Mutating a minibinder against galactose oxidase

Target, bacterial galactose oxidase (possibly one domain of it): MIIWGGYDSSGFLDTGGRYDSSGDTWASTSTTSVPVARCYHTAVWSGSEMIIWGGFDGSNYLDTGGNYYPGSDSWTATSTTDVPPGRIYHTAVWDDSDYMIVWGGLDSSDDLDSGGKYCPP

Starting binder, 88 residues: ETEEEKIKKAIKKSFKPLKKFFKKKGKKRVNASVVVENSDEDSIVFAATVTYESDDDNYIFTIEGPSQKKNKKYIAEIKNGELSVEER

A model of the two together, with the target as the first chain:
Amino acid sequence: MIIWGGYDSSGFLDTGGRYDSSGDTWASTSTTSVPVARCYHTAVWSGSEMIIWGGFDGSNYLDTGGNYYPGSDSWTATSTTDVPPGRIYHTAVWDDSDYMIVWGGLDSSDDLDSGGKYCPP
Amino acid sequence: ETEEEKIKKAIKKSFKPLKKFFKKKGKKRVNASVVVENSDEDSIVFAATVTYESDDDNYIFTIEGPSQKKNKKYIAEIKNGELSVEER
Repeated sequence: MIIWGGYDSSGFLDTGGRYDSSGDTWASTSTTSVPVARCYHTAVWSGSEMIIWGGFDGSNYLDTGGNYYPGSDSWTATSTTDVPPGRIYHTAVWDDSDYMIVWGGLDSSDDLDSGGKYCPP
Repeated sequence: ETEEEKIKKAIKKSFKPLKKFFKKKGKKRVNASVVVENSDEDSIVFAATVTYESDDDNYIFTIEGPSQKKNKKYIAEIKNGELSVEER
């Protein structure tokens, strides 16, 4: 089990935990190359990695994200090539093969009737 | 046997670890991402946004958008020591 990000009384979070069921223990997720602290982002599971995308950092609607690899406790940034505009309240799904698909949500100006897809490396 | 029943079972299995994680950090609301990965091949894998709220005797997890091809909302809560999981 992996928990990442969100908001609490201290502000926006770029921290998380990785649960080890065999030991019934939590370990902190790495902060090396971690996505900027955010809430209202989405997550999907590709079969090997957690993909975080979008959300709000307190100032900006984010078009960024991260790939988290629990096996190595490491992050890589999602590509920004041809990304949809930054947003919150969007949906994200894994298409059971190669793509995270994002759709809808809103930004500072409008409800969004757009989306995109992202292929992790 | 159904996808929904599998998701509810996975949420129920996740409740104790989630309570342990958030209880150590105190009472707070968190729009966190949750991925449930299990090394047992029989376990369902999903990702969701989790909002956690607690008072002294009750714990509520709102679990939204398990990535099972559709965006669905589940509420997992303990009231009076009993765990329930319901789709909304």

Every structure and effect reported here is a computed prediction, not a measurement.

The first design puts F21Y into the starting binder, the initial parent. With this mutation, the binder is predicted to bind the target just as tightly. F21, in the first helix, rests against target I3 and W26. Tyrosine keeps both contacts and also reaches target G16. The shared aromatic ring probably does the work, with the hydroxyl adding little. The parent keeps F21.

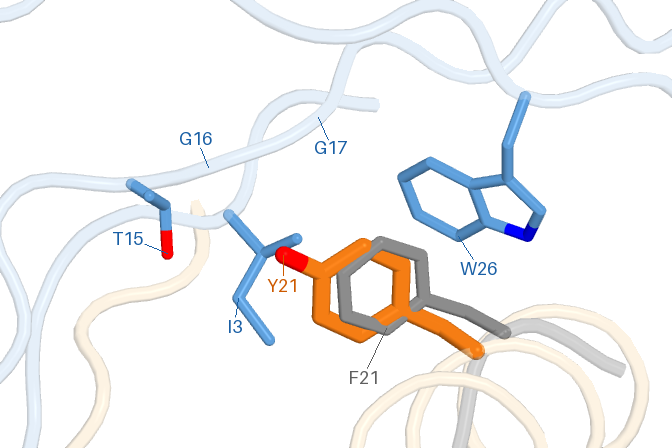
F21Y beside target I3, T15, G16, G17 and W26, with the old side chain in gray, the new one in orange and target residues in blue. Dashes in these pictures mark polar contacts in a single prediction; a bond that most other predictions lack is treated as absent in the text.

As a result of K20Y, in the same helix, predicted affinity toward the target is lost. K20 forms a salt bridge with target D24 and a hydrogen bond to its backbone. The tyrosine mutant cannot be placed on the target with confidence, so its contacts are unknown. A neutral ring cannot pair with aspartate as lysine does, which is a plausible cause. K20 stays.

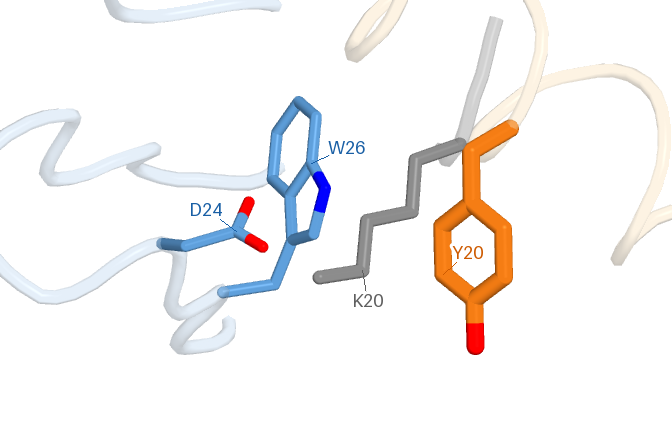
K20Y with target D24 and W26.

Honestly, the S67A mutant looks like a step backward in the prediction. Neither side chain at this loop position holds a steady contact with the target. Elsewhere, binder Q68 gains a hydrogen bond to the backbone of target W45, and binder A47 loses touch with target V44. These changes do not clearly explain the decline. The mutation is dropped.

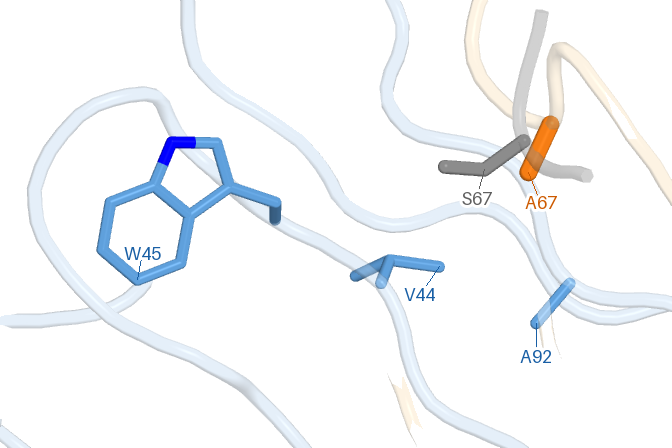
S67A with target V44, W45 and A92.

With N71Q, the modelled binder appears to hold the target about as tightly as the parent does. N71 sits in a loop with no lasting target contact. Glutamine, one carbon longer, touches target T91 and hydrogen-bonds to the backbone of A92. The new bond may only repay the cost of taking the amide out of water. N71 is retained.

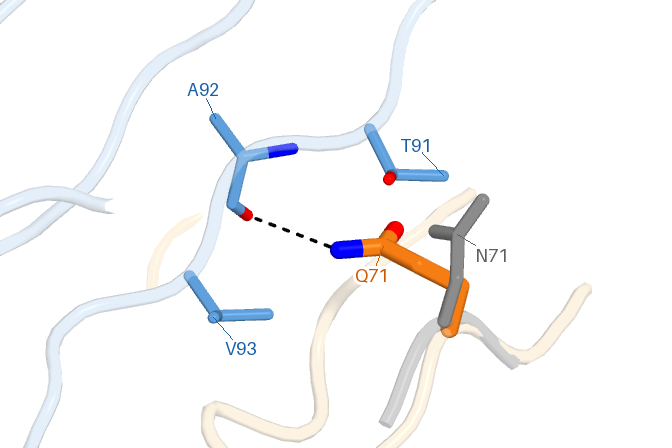
N71Q with target T91, A92 and V93.

A47K costs the binder predicted affinity. A47, on the second strand, fits against target A43 and V44, whereas lysine only grazes target Y40 and H41. Binder N31 picks up target C39 and binder S43 picks up target W45, without making up the difference. A long, charged side chain seems ill suited to the small nonpolar spot that alanine occupies. The parent is unchanged.

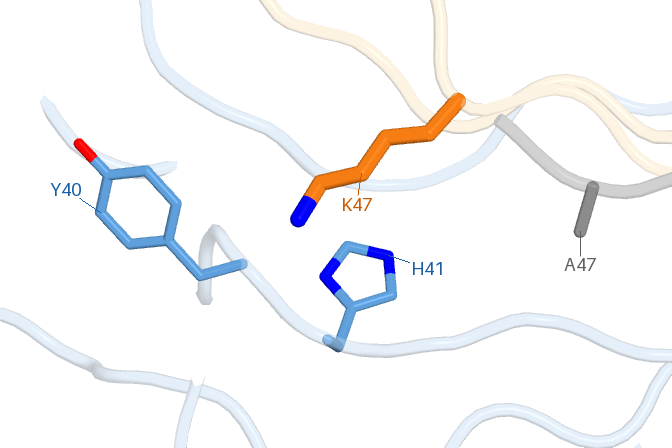
A47K with target Y40 and H41, the old binder overlaid on the new pose.

The E37F mutant looks like an improvement in the model. E37, on the first strand, lies against target W45. Phenylalanine keeps that contact and adds target M1 and I2. All three are hydrophobic, so a ring likely suits them better than a carboxylate that prefers water. The second strand adjusts too: binder S43 meets target W45, binder V45 moves from target W45 to A43, and binder A47 lets go of target A43 and V44. This design becomes the parent.

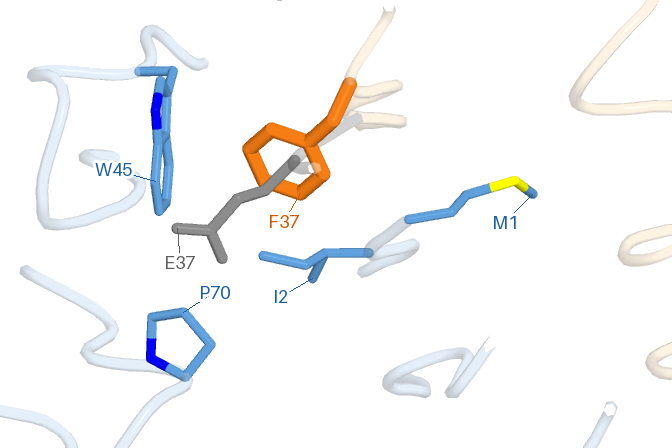
E37F with target M1, I2, W45 and P70.

With V35D, the binder is predicted to bind far less tightly. V35 pairs its backbone with that of target I2, as neighboring strands do in a sheet, while its side chain nestles against target W45 and M50. The mutant has no reliable pose. Aspartate is a poor strand former and would bring a charge into a nonpolar patch, and either could be responsible. The E37F parent stands.

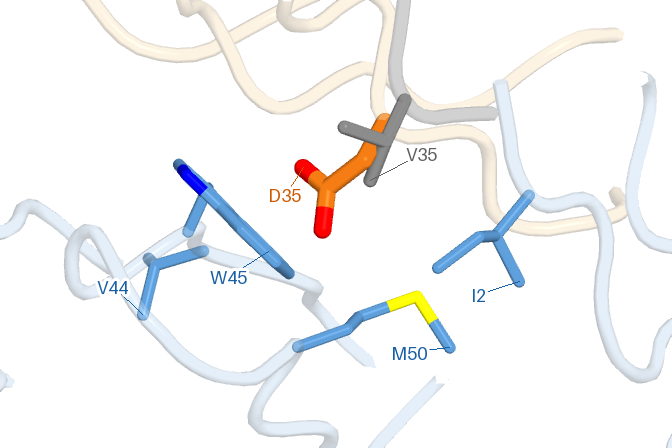
V35D with target I2, V44, W45 and M50.

As a result of P17K, computed affinity falls. P17, in the first helix, touches target M1, Y19 and W26, and its backbone hydrogen-bonds to W26. Lysine keeps all of this except the side-chain contact with W26. Binder F21 gains target G16 and G17, but several contacts that arrived with E37F disappear. The compact proline ring may fit this aromatic surface better than a flexible, charged chain. P17 stays.

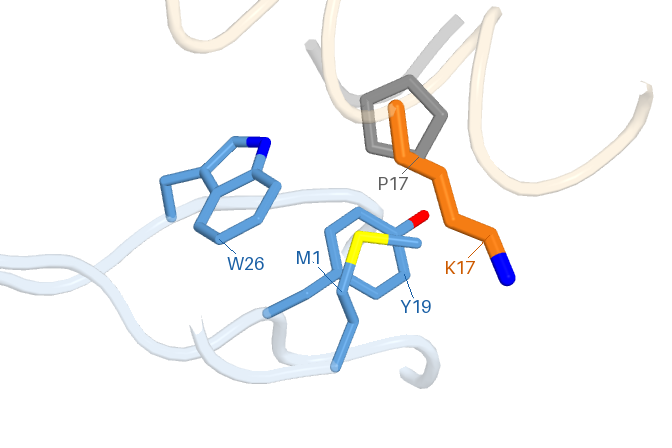
P17K with target M1, Y19 and W26.

Next is A32G, which the prediction shows as a step forward. A32, in the loop before the first strand, touches target I3. Glycine gives that up and forms a backbone-to-backbone hydrogen bond with target Y40, and the binder's pose shifts. Binder K27 gains a salt bridge with target D8 and binder F21 reaches target G16, while binder R29 leaves target I3, G5 and L13. Glycine can adopt backbone angles that other residues resist, which may let the loop settle differently. A32G joins E37F in the parent.

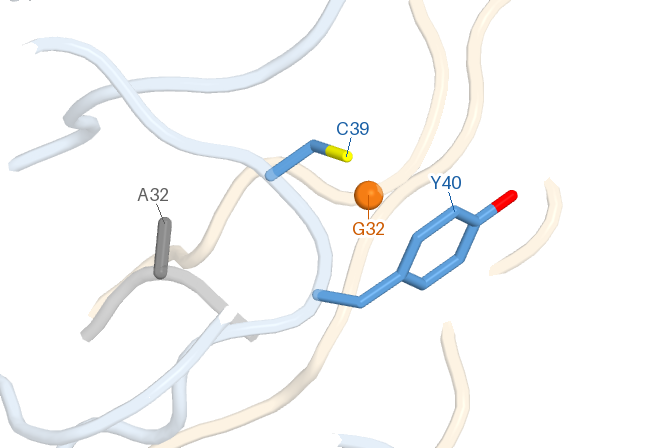
A32G with target C39 and Y40, the old binder overlaid on the new pose.

With N38L, the modelled binder holds the target much less tightly. N38, on the first strand, lies against target W45, but leucine makes no steady contact. Binder G32 loses its bond to target Y40, binder S33 its bond to the backbone of target W4, and binder K27 its salt bridge. Binder V35 gains backbone pairing with target I2. The pattern suggests that the whole strand reseats, so a more hydrophobic residue near a tryptophan is no sure gain. N38 is kept.

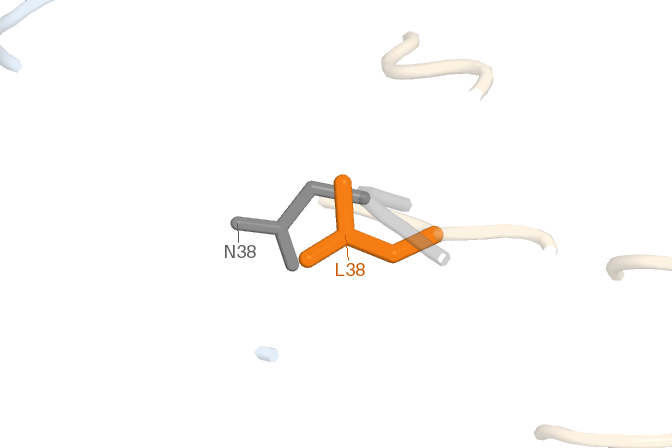
N38L with the old binder overlaid on the new pose and no target residue near enough to draw.

As a result of K20R, predicted affinity is gained. In this parent, K20 hydrogen-bonds to the backbone of target D24 and touches target W26, but lacks the salt bridge it had at the start. Arginine keeps the hydrogen bond and restores the bridge, giving up W26. Its longer reach and several donors may help it engage both parts of D24, which also fits the decline with tyrosine. Elsewhere, binder N38 trades target W45 for a hydrogen bond to the backbone of target M1, and binder K27 loses its salt bridge. The parent now carries E37F, A32G and K20R.

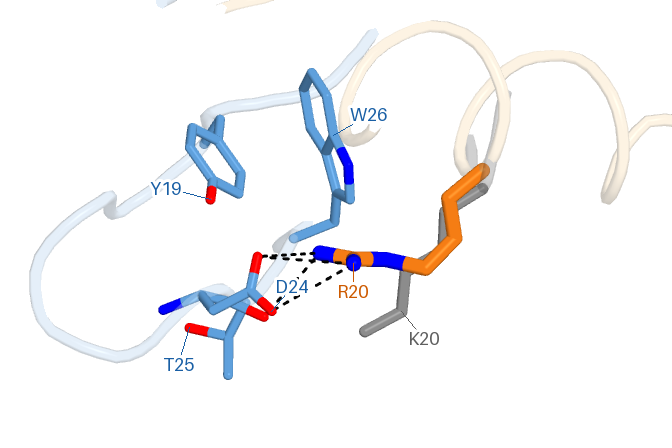
K20R with target Y19, D24, T25 and W26.

Honestly, the G32K mutant looks like a large step backward in the model. The backbone of G32 bonds to that of target Y40. With lysine, the backbone bonds to target Y7 instead, and the residue touches target C39. Binder N31 loses its own bond to Y7, and binder V34 comes away from target W4 and T42. Both alanine and lysine fare worse than glycine, suggesting that this loop sits best with no side chain here. G32 stays.

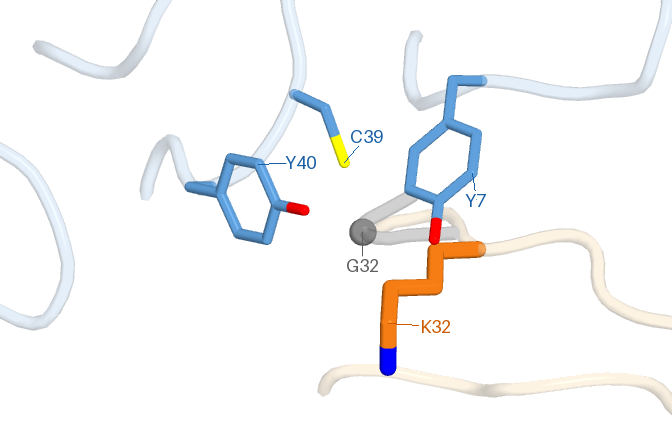
G32K with target Y7, C39 and Y40.

With K27D, the binder is expected to bind about as tightly as before. K27, in a loop, touches target D8 and hydrogen-bonds to target S10. Aspartate still touches D8, bringing like charges close, and hydrogen-bonds to target S9 instead. Binder P17 and A47 regain target M1 and V44, respectively. Tolerance of a charge reversal suggests that charge matters little here, perhaps because water screens it. The parent keeps K27.

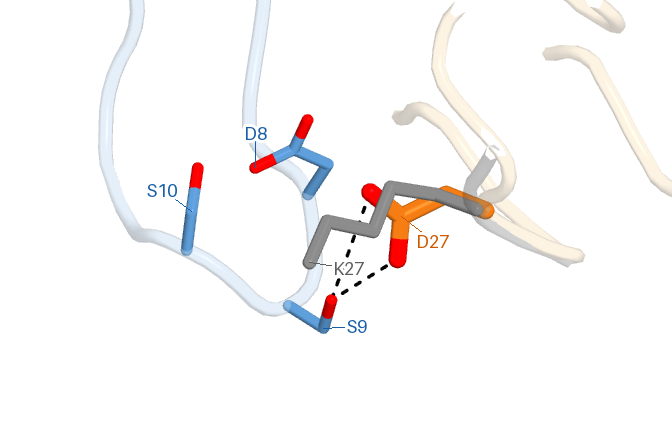
K27D with target D8, S9 and S10.

As a result of F21M, a great deal of predicted affinity is lost. F21 now covers target I3, G16, G17 and W26, while methionine reaches only I3 and W26. The pose shifts: binder S33 gains bonds to target W4 and H41, but binder R20 loses its bond to the backbone of target D24, and binder G32 its bond to target Y40. Glycines leave a flat surface that a ring can lie on. Since tyrosine was tolerated in the starting binder, ring shape appears to matter beyond hydrophobicity alone. F21 remains.

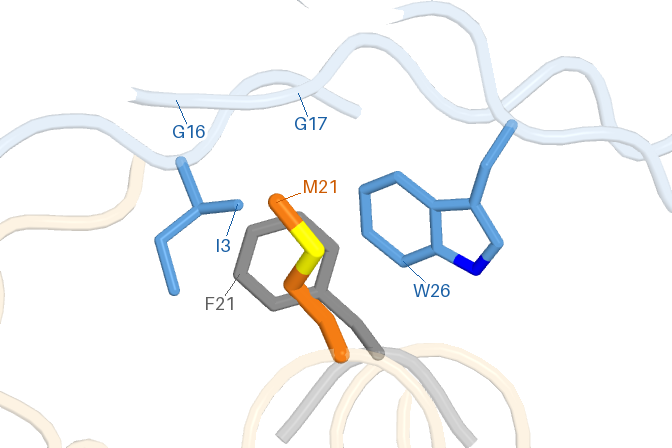
F21M with target I3, G16, G17 and W26.

The K25E mutant looks like a major setback in the prediction. K25, in the first helix, only brushes target T15, and glutamate has no steady contact. Binder N38 loses its bond to target M1, binder Q68 moves from target V93 to W45, and binder L18 gains target W26. These contacts do not explain so large an effect. Repulsion from this acidic target is possible, though K27D shows no such penalty. The mutation is discarded.

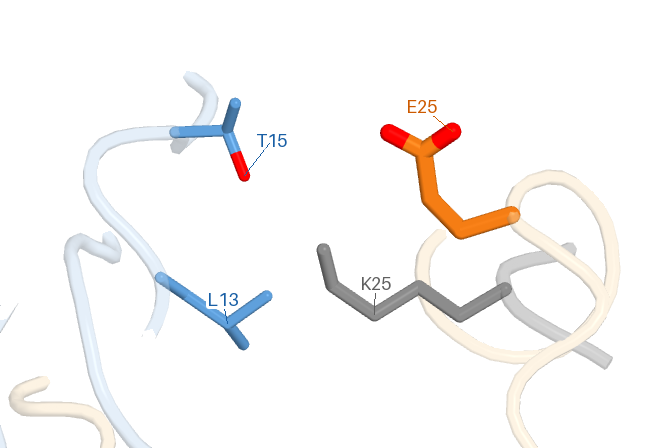
K25E with target L13 and T15.

With R29Y, the binder is predicted to bind less tightly. R29, in a loop, skims target Y7 and D8, and tyrosine skims these and S9. Losing a positive charge near D8 might contribute, but such faint contacts leave the cause uncertain. R29 stays.

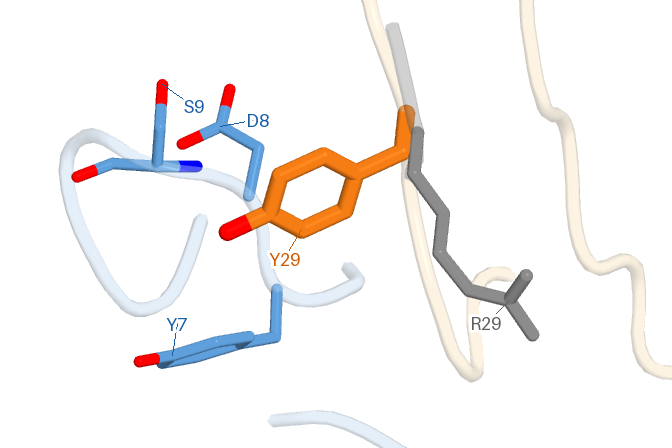
R29Y with target Y7, D8 and S9.

The best design overall carries E37F, A32G and K20R. It is predicted to bind far better than the starting binder, with a confidently modelled interface.

Final binder: ETEEEKIKKAIKKSFKPLKRFFKKKGKKRVNGSVVVFNSDEDSIVFAATVTYESDDDNYIFTIEGPSQKKNKKYIAEIKNGELSVEER

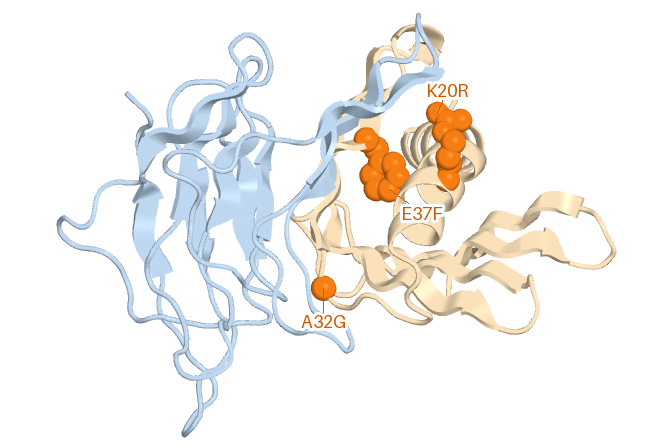
The whole final complex, with the target in pale blue, the binder in pale orange and side chains that differ from the start as orange spheres.

The predictions favor a binder that lays a hydrophobic strand along target M1 to W4. In the final model, binder V34 and V36 pair their backbones with target W4 and I2, roles held by S33 and V35 at the start, so the strand has slid by one residue. Binder V36 now covers target W45 and M50, while V35 and F37 touch target M1. The favored residues are valine at 35, phenylalanine at 37 and asparagine at 38, with glycine at 32 for backbone bonding to target Y40 and a small alanine at 47 against target A43.

On the binder's helix, the predictions favor proline at 17 against target Y19 and W26, arginine at 20 for target D24, and an aromatic ring at 21 over target I3, G16, G17 and W26. They disfavor charges at 17, 35 and 47, a side chain at 32, leucine at 38 and loss of the ring at 21. Binder K25, R29 and S67 are better left as they are, for reasons the contacts leave unclear, while positions 27 and 71 tolerate the substitutions tried.